# Recognizing Deoxycytidine Triphosphate Deaminase with a Nanobody: A Study in Point Mutations

The target is a bacterial deoxycytidine triphosphate deaminase, and the binder is a nanobody. Residues are numbered sequentially along each chain shown, not by an antibody scheme.

Target sequence: MKTDSTELSSPTGIYSDREIAAALADGHIVCDPAPARINGSSVDVTLGYYFYRAGSQGKERLFNPFDETDVRRYFGEYKIAKPWHEVRRRIANQSVAGIDSIKGINDDHPVIVLRPNERILAHTHEFIGILPPGTTSMQARSTTGRIGISACYCAGWGDPGYINRWTMEVHNLNENEYIVLPVGYRIAQIVFSATGPVATEYAKASGNYQANISADLAAVKAAWRPWMLLPRAYASPVELPQPVAGLSEGLL

Starting nanobody sequence: EVQLVESGGGLVQAGGSLRLSCAASGFTVSSYDMTWYRQAPGKEREWVAAIDSDGEIFYADSVKGRFTISRDNSKNTVYLQMNSLKPEDTAVYYCNVEAPGDDGGPYRYWGQGTQVTVSS

Modelled complex:
């Protein structure tokens, strides 16, 4: 009979807070920096420093995401969250009068301002994920949703072995109000779930992958760049789908 | 390597003008927010003016209408045209950019500064 500590703590469903803590301690779950909050069955993730605003200043009415040049035109340059005292001067000219200070945000704290109805590309501060077996899902936090911010549209799934900063599509759904979000705000949460065996090389590793986790994470951190937030649809050829067996073609 | 070199400071009579330059290397000025700060003796460093990557320009209230920030992308240089100078404008003026550092986190790069002295 084979026994080890991972077998005794092998979750069969969604990881509880105790299972998350154990997985962090043995390196099966990676979160760097350490989690801001472990909830009953999730880990909160926080807003990072870099972002892209979407939308062309020009009068182009077509955005072609299959053209790298057009992606770069559409998103422009990445931006970096700046201290509140610098940012408030910039938005005062946009008819947001009388903002000298915001309770709960220090003057020196980096912020990202979301305009009414604005969508940005942002990221988690944390590098976070799970080694095989297991998978992840990014979920909304109730408080963030009640504020009128959507942070994880449709792309909240993380594959086994995916350890990185997560890109978020942060949208201010308020029609008239600017929202100032400080860097480090707990913007979303990650749920961890058990899976059966996966077909990757890491699916067969048991003890050895822990010996290399720090080196693998160091390489991921060294390679990360803000332009990795940009969509890369242009990098994958689009081909006609394979025909459906037994189905006639002929539709427009 | 990111470098910023300010120049154009000096001694000037009240009511006079100076133009400061910030020559940048290691990055493209049009891709980042470029900011001027100043620090008078015994005082904390004060934000003065900025031009962002979209070309939008911002000024501190104390200099609005007298100072003009601009950039020349062909020379990779940012300017601060200072008119109607007052003795209270006396300070060391610094150029600043914020960009990713070697560790991937944001880092503020500063020039050495250029002294502006306004005599009454």

Every structure and every verdict below is a computer model's opinion of the interface; none of it has been measured at the bench.

## Step 1: E98A with G105E

By the model's reckoning, the variant carrying E98A and G105E together is a far stronger binder than the starting design, and it becomes the template. Both mutations lie in CDR3. Glu98 of the binder begins packed against the target's Ile80 and in a salt bridge with its Lys82; Ala98 keeps only a faint touch on each. Gly105, at first just grazing Tyr50 of the target, becomes a glutamate that forms a salt bridge with the target's Arg165. The new pairing of opposite charges may outweigh the one given up, but the two mutations arrive together, so their separate contributions remain unknown.

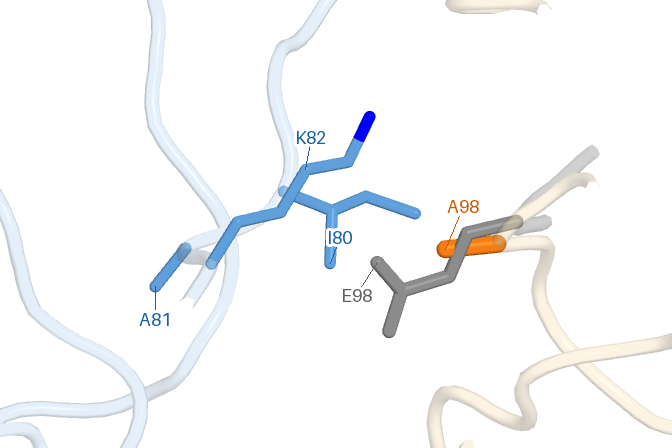
The E98A mutation in close-up, with the old side chain in gray, the new one in orange and the target's Ile80, Ala81 and Lys82 in blue. Only one of the repeated predictions is pictured each time, with dashes for its possible hydrogen bonds; some don't hold up in repeat predictions, and the text doesn't count them.

## Step 2: D33E

Honestly, the D33E mutant looks like an improvement, a plain one in the model's prediction, and Glu33 joins Ala98 and Glu105 in the template. Position 33 is in CDR1. Asp33 packs on the target's Lys82 and forms salt bridges with both Lys82 and Arg90. Glu33 preserves the two salt bridges, though it also sits near the target's Glu86, a like charge. Elsewhere, Asp52 in CDR2 gains a salt bridge with the target's Lys79. Glutamate carries the same negative charge on a longer side chain, which presumably still suits this basic patch; the extra pairing at Asp52 may contribute as well.

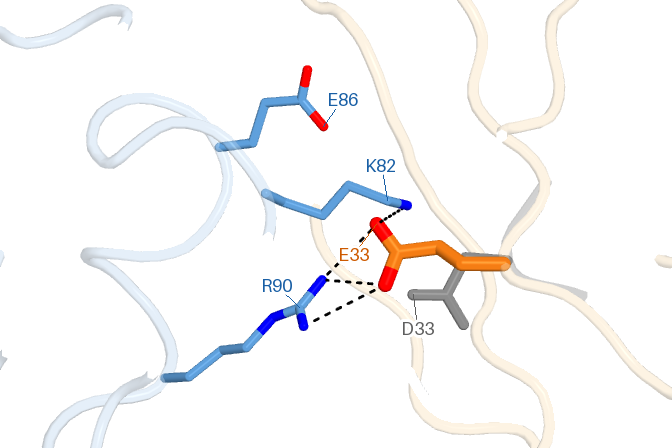
The D33E mutation beside the target's Lys82, Glu86 and Arg90.

## Step 3: G104E

For the G104E variant, predicted affinity for the target falls far below that of the template, which stays unchanged. Gly104 is a CDR3 residue whose backbone hydrogen-bonds to the target's Tyr50. With glutamate there, the model no longer settles on a reliable placement of the nanobody, so no contacts can be assigned to the new side chain. Glycine has no side chain, and the likeliest reading is that this close approach to Tyr50 leaves little room for one.

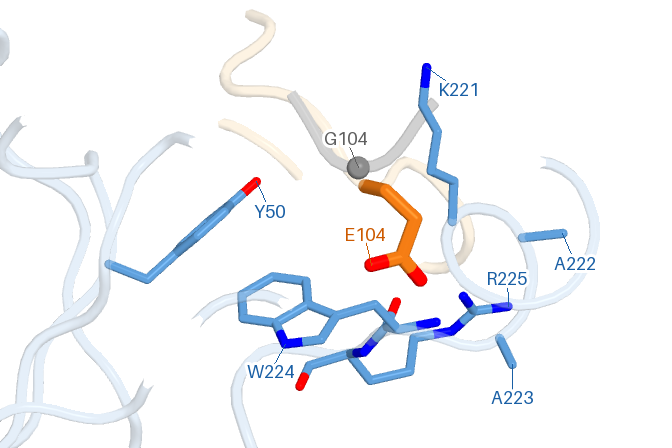
The G104E mutation, with the variant laid onto the earlier design's pose, near the target's Tyr50 and the stretch from Lys221 to Arg225.

## Step 4: E33P with P100L

By the model's reckoning, the variant combining E33P in CDR1 with P100L in CDR3 is a far weaker binder than the template, and neither mutation is kept. Before the change, Glu33 bridges to Lys82 and Arg90 of the target, while Pro100 packs against Tyr50 and Tyr78. Afterwards the predicted binding mode is too uncertain to read at either position. Proline cannot carry glutamate's negative charge, so the loss of the two salt bridges is a plausible cause. Leucine at 100 is still nonpolar, but the pair alone cannot show whether it does harm.

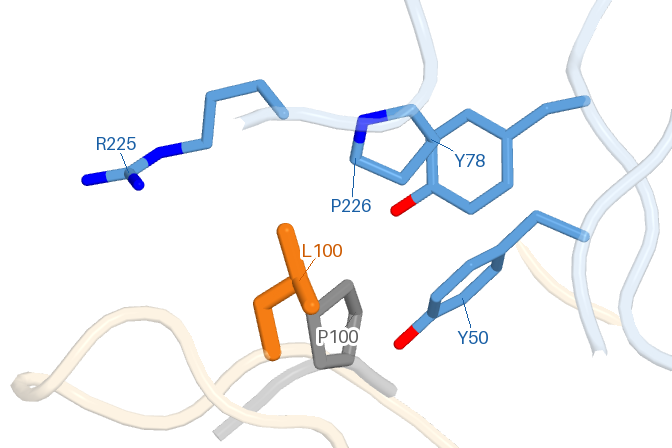
The P100L mutation, with the variant laid onto the earlier design's pose, near the target's Tyr50, Tyr78, Arg225 and Pro226.

## Step 5: Y32H

Honestly, the Y32H mutant looks like a wash in the prediction, and the template keeps its tyrosine. Tyr32, in CDR1, both packs on the target's Tyr78 and hydrogen-bonds to it. His32 retains the hydrogen bond but not the packing. Both side chains are aromatic and able to hydrogen-bond, which probably explains why the exchange costs so little. The lost packing seems to matter less than one might expect of an aromatic pair.

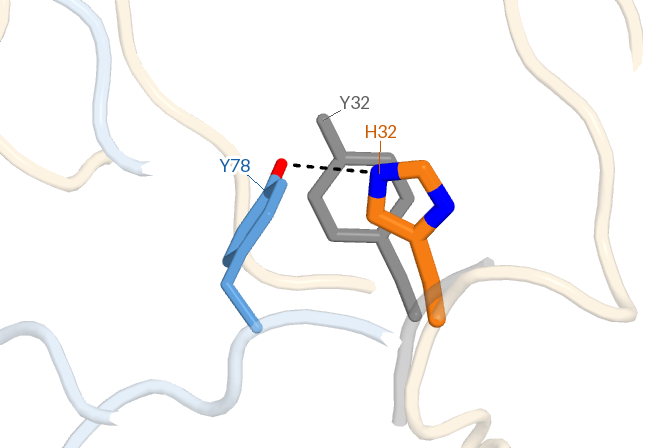
The Y32H mutation facing Tyr78 of the target.

## Step 6: E33W with G104Q

For the variant carrying E33W and G104Q, predicted affinity for the target falls steeply relative to the template, which is retained. The first mutation replaces the CDR1 glutamate that bridges to the target's Lys82 and Arg90; the second adds a side chain to the CDR3 glycine whose backbone hydrogen-bonds to Tyr50. The model offers no dependable arrangement of the pair, so the new contacts are unknown. Tryptophan is large and uncharged, a poor substitute for an acid between two basic residues, and glutamine, though neutral, still adds bulk at 104. Either change could be responsible, or both.

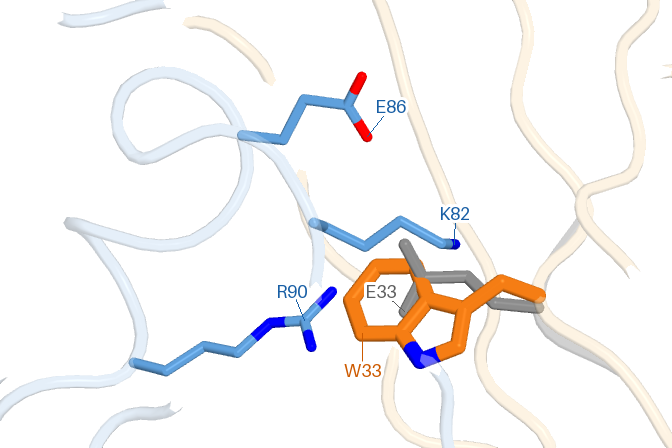
The E33W mutation, with the variant laid onto the earlier design's pose, near the target's Lys82, Glu86 and Arg90.

## Step 7: E33P

By the model's reckoning, the E33P variant is a far weaker binder than the template, so Glu33 stays. This is the CDR1 half of the double mutation in Step 4, now tested by itself. Once more, the salt bridges from Glu33 to the target's Lys82 and Arg90 are the contacts at stake, and once more the model cannot place the variant with confidence. Proline at 33 is therefore enough on its own to undo the predicted complex, most simply because it removes the negative charge. What P100L adds to the earlier failure is still undetermined.

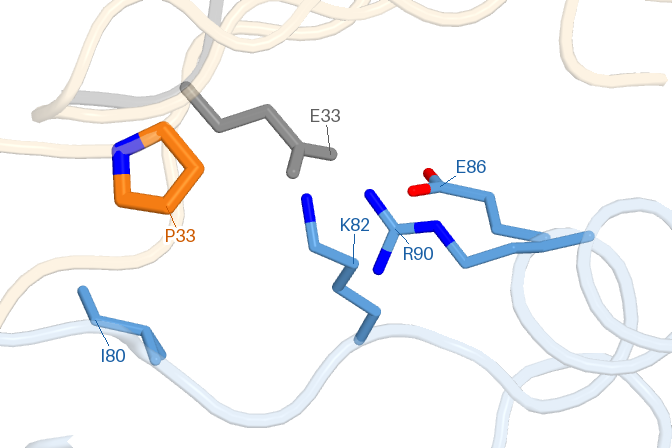
The E33P mutation near the target's Ile80, Lys82, Glu86 and Arg90.

## Step 8: F58H

Honestly, the F58H mutant looks like a wash: its predicted binding is about the same as the template's, which keeps Phe58. This CDR2 residue packs on the target's Arg90, and His58 packs there too. Histidine is smaller and more polar than phenylalanine but still offers a flat ring to lie against the arginine. Since the contact persists, the unchanged verdict is easy to accept.

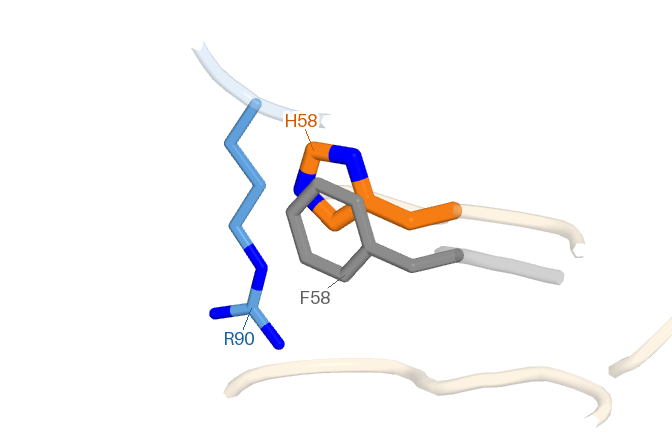
The F58H mutation beside Arg90 of the target.

## Step 9: A98S

For the A98S variant, predicted affinity for the target stays level with the template, and Ala98 is kept. Position 98, in CDR3, was emptied of its glutamate in Step 1, leaving an alanine that only brushes the target's Ile80 and Lys82. Ser98 gains a hydrogen bond to Lys82, yet the prediction does not reward it. Serine is small and uncharged, so the new bond is perhaps too modest an addition to shift the balance.

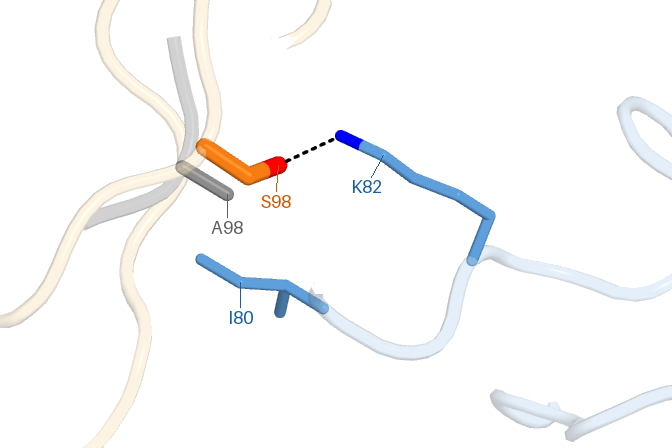
The A98S mutation beside the target's Ile80 and Lys82.

## Step 10: G104R

By the model's reckoning, the G104R variant is a far weaker binder than the template, and Gly104 remains. The contact at risk is again the backbone hydrogen bond from this CDR3 glycine to the target's Tyr50, and again no trustworthy pose emerges. Arginine carries the opposite charge to the glutamate tried in Step 3, yet the result is equally poor. That points to the size of the side chain, rather than the sign of its charge, as the probable obstacle.

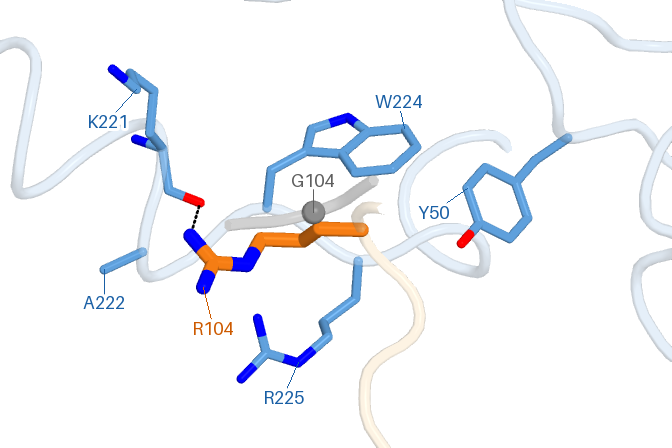
The G104R mutation near the target's Tyr50, Lys221, Ala222, Trp224 and Arg225.

## Step 11: G101P with R108Q

Honestly, the mutant pairing G101P with R108Q looks like a large step backward in the prediction, and the template is left as it was. Both positions are in CDR3. Gly101 has no steady contact with the target, whereas Arg108 forms a salt bridge with Glu86 while lying close to the like-charged Lys82. The model finds no convincing placement for the double variant. Glutamine is neutral and cannot maintain the salt bridge, which may account for the loss, but proline is also much more rigid than glycine and could disturb the loop. The two effects cannot be separated here.

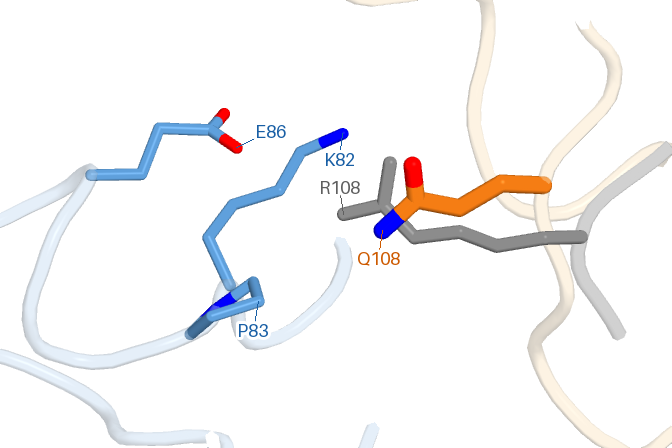
The R108Q mutation near the target's Lys82, Pro83 and Glu86.

## Step 12: P106F

For the P106F variant, predicted affinity for the target drops far below the template's, and Pro106 stays. In the template this CDR3 proline packs on three target residues: Tyr49, Tyr50 and Ile80. With phenylalanine in its place, the model cannot commit to a binding pose. The replacement is also nonpolar, so lack of greasy character is an unlikely explanation. More probably, the larger ring does not fit where the compact proline is already in contact with three neighbors.

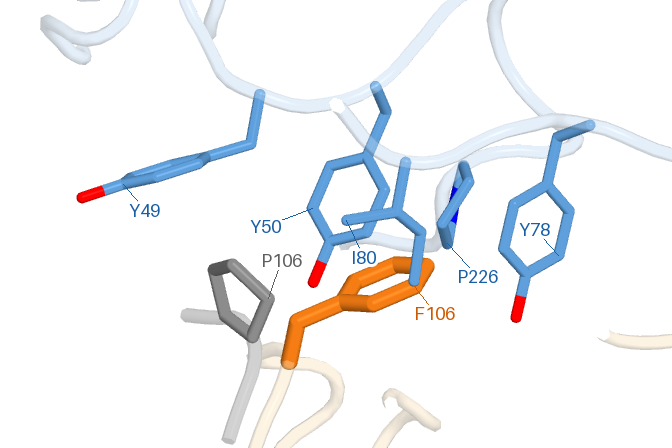
The P106F mutation, with the variant laid onto the earlier design's pose, near the target's Tyr49, Tyr50, Tyr78, Ile80 and Pro226.

## Step 13: S31W

By the model's reckoning, the S31W variant is about as good a binder as the template, which keeps its serine. Ser31, in CDR1, has only a marginal touch on the target's Glu77 and Tyr78. Trp31 packs on Glu77, a clear gain in contact that brings no predicted gain in binding. Glu77 is charged, and an uncharged aromatic side chain cannot pair with that charge, which may be why the added surface earns nothing.

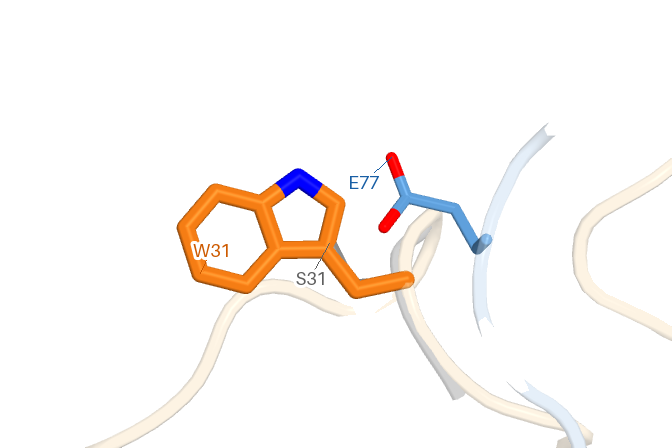
The S31W mutation beside Glu77 of the target.

## Step 14: F58Q with E105L

Honestly, the mutant joining F58Q in CDR2 to E105L in CDR3 looks like a large step backward in the prediction, and neither mutation is adopted. Phe58 packs on the target's Arg90, while Glu105 holds the salt bridge with Arg165 that first appears in Step 1. No reliable pose is predicted for the pair. Leucine has no charge to offer Arg165, so E105L is a reasonable suspect, especially as polar His58 is tolerated in Step 8. Still, neither F58Q nor E105L is tested alone, and the blame stays provisional.

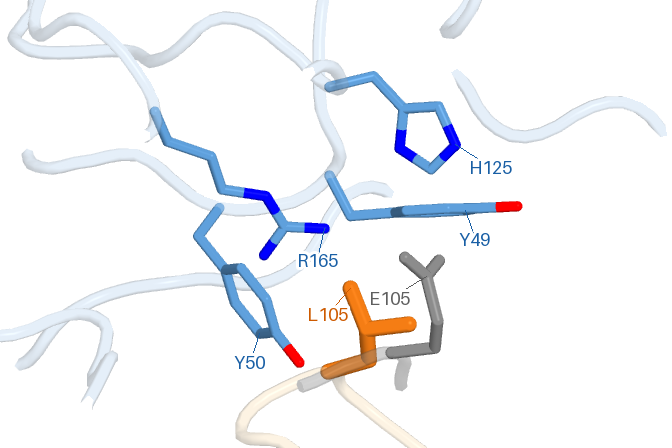
The E105L mutation, with the variant laid onto the earlier design's pose, near the target's Tyr49, Tyr50, His125 and Arg165.

## Step 15: F58N

For the F58N variant, predicted affinity for the target stays about level with the template, and Phe58 is retained. Asn58 still packs on the target's Arg90, as phenylalanine and histidine do. Asparagine is small, polar and not aromatic, so a ring does not seem to be essential at this CDR2 position. Maintaining some contact with Arg90 appears to be sufficient.

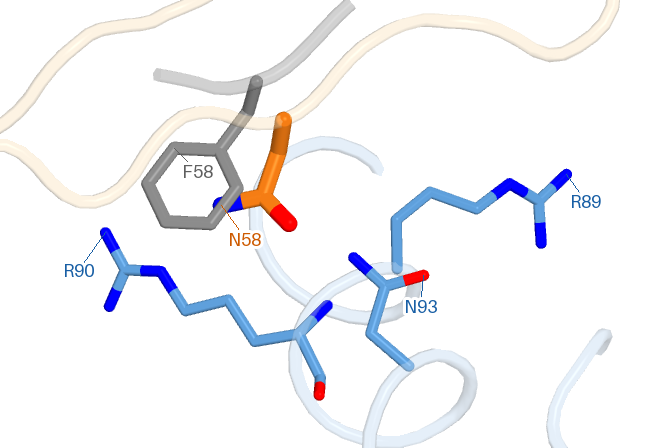
The F58N mutation near the target's Arg89, Arg90 and Asn93.

## The final design

The best design is the template set in Step 2, which differs from the starting nanobody by D33E, E98A and G105E. It is predicted to bind far better than the start, with a confidently modelled interface.

Final nanobody sequence: EVQLVESGGGLVQAGGSLRLSCAASGFTVSSYEMTWYRQAPGKEREWVAAIDSDGEIFYADSVKGRFTISRDNSKNTVYLQMNSLKPEDTAVYYCNVAAPGDDGEPYRYWGQGTQVTVSS

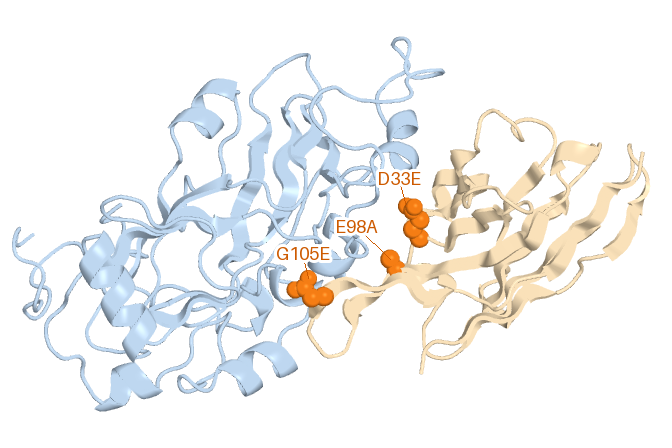
The whole final complex, with the target in pale blue, the nanobody in pale orange and the side chains that differ from the start shown as orange spheres.

## What this target wants from a binder

The predictions favor a binder that answers the target's basic residues with acids. Position 33 is the clearest case: aspartate works, glutamate works better, and proline alone fails, while tryptophan fails in company with another mutation. An acid here faces Lys82 and Arg90. Glu105 opposite Arg165 is probably valuable too, though it was gained and lost only alongside other changes. Asp52 and Asp54, both modelled in salt bridges with Lys79, fit the same pattern but were never varied. Arg108 meets the acidic Glu86, and keeping its positive charge is the cautious choice.

CDR3 also needs compactness near the target's Tyr49 and Tyr50. Position 104 favors glycine: glutamate and arginine each fail alone, and glutamine fails as part of a pair. Position 106 favors proline over the bulkier phenylalanine. Pro100 packs on Tyr50 and Tyr78, but its importance is untested in isolation.

Other positions are more forgiving. Position 32 accepts tyrosine or histidine, position 58 accepts phenylalanine, histidine or asparagine, position 98 accepts alanine or serine, and position 31 accepts serine or tryptophan. New contacts at 31 and 98 bring no predicted benefit, a reminder that more contact is not always better binding. What the predictions advise against is removing the acid at 33, adding a side chain at 104 or enlarging 106.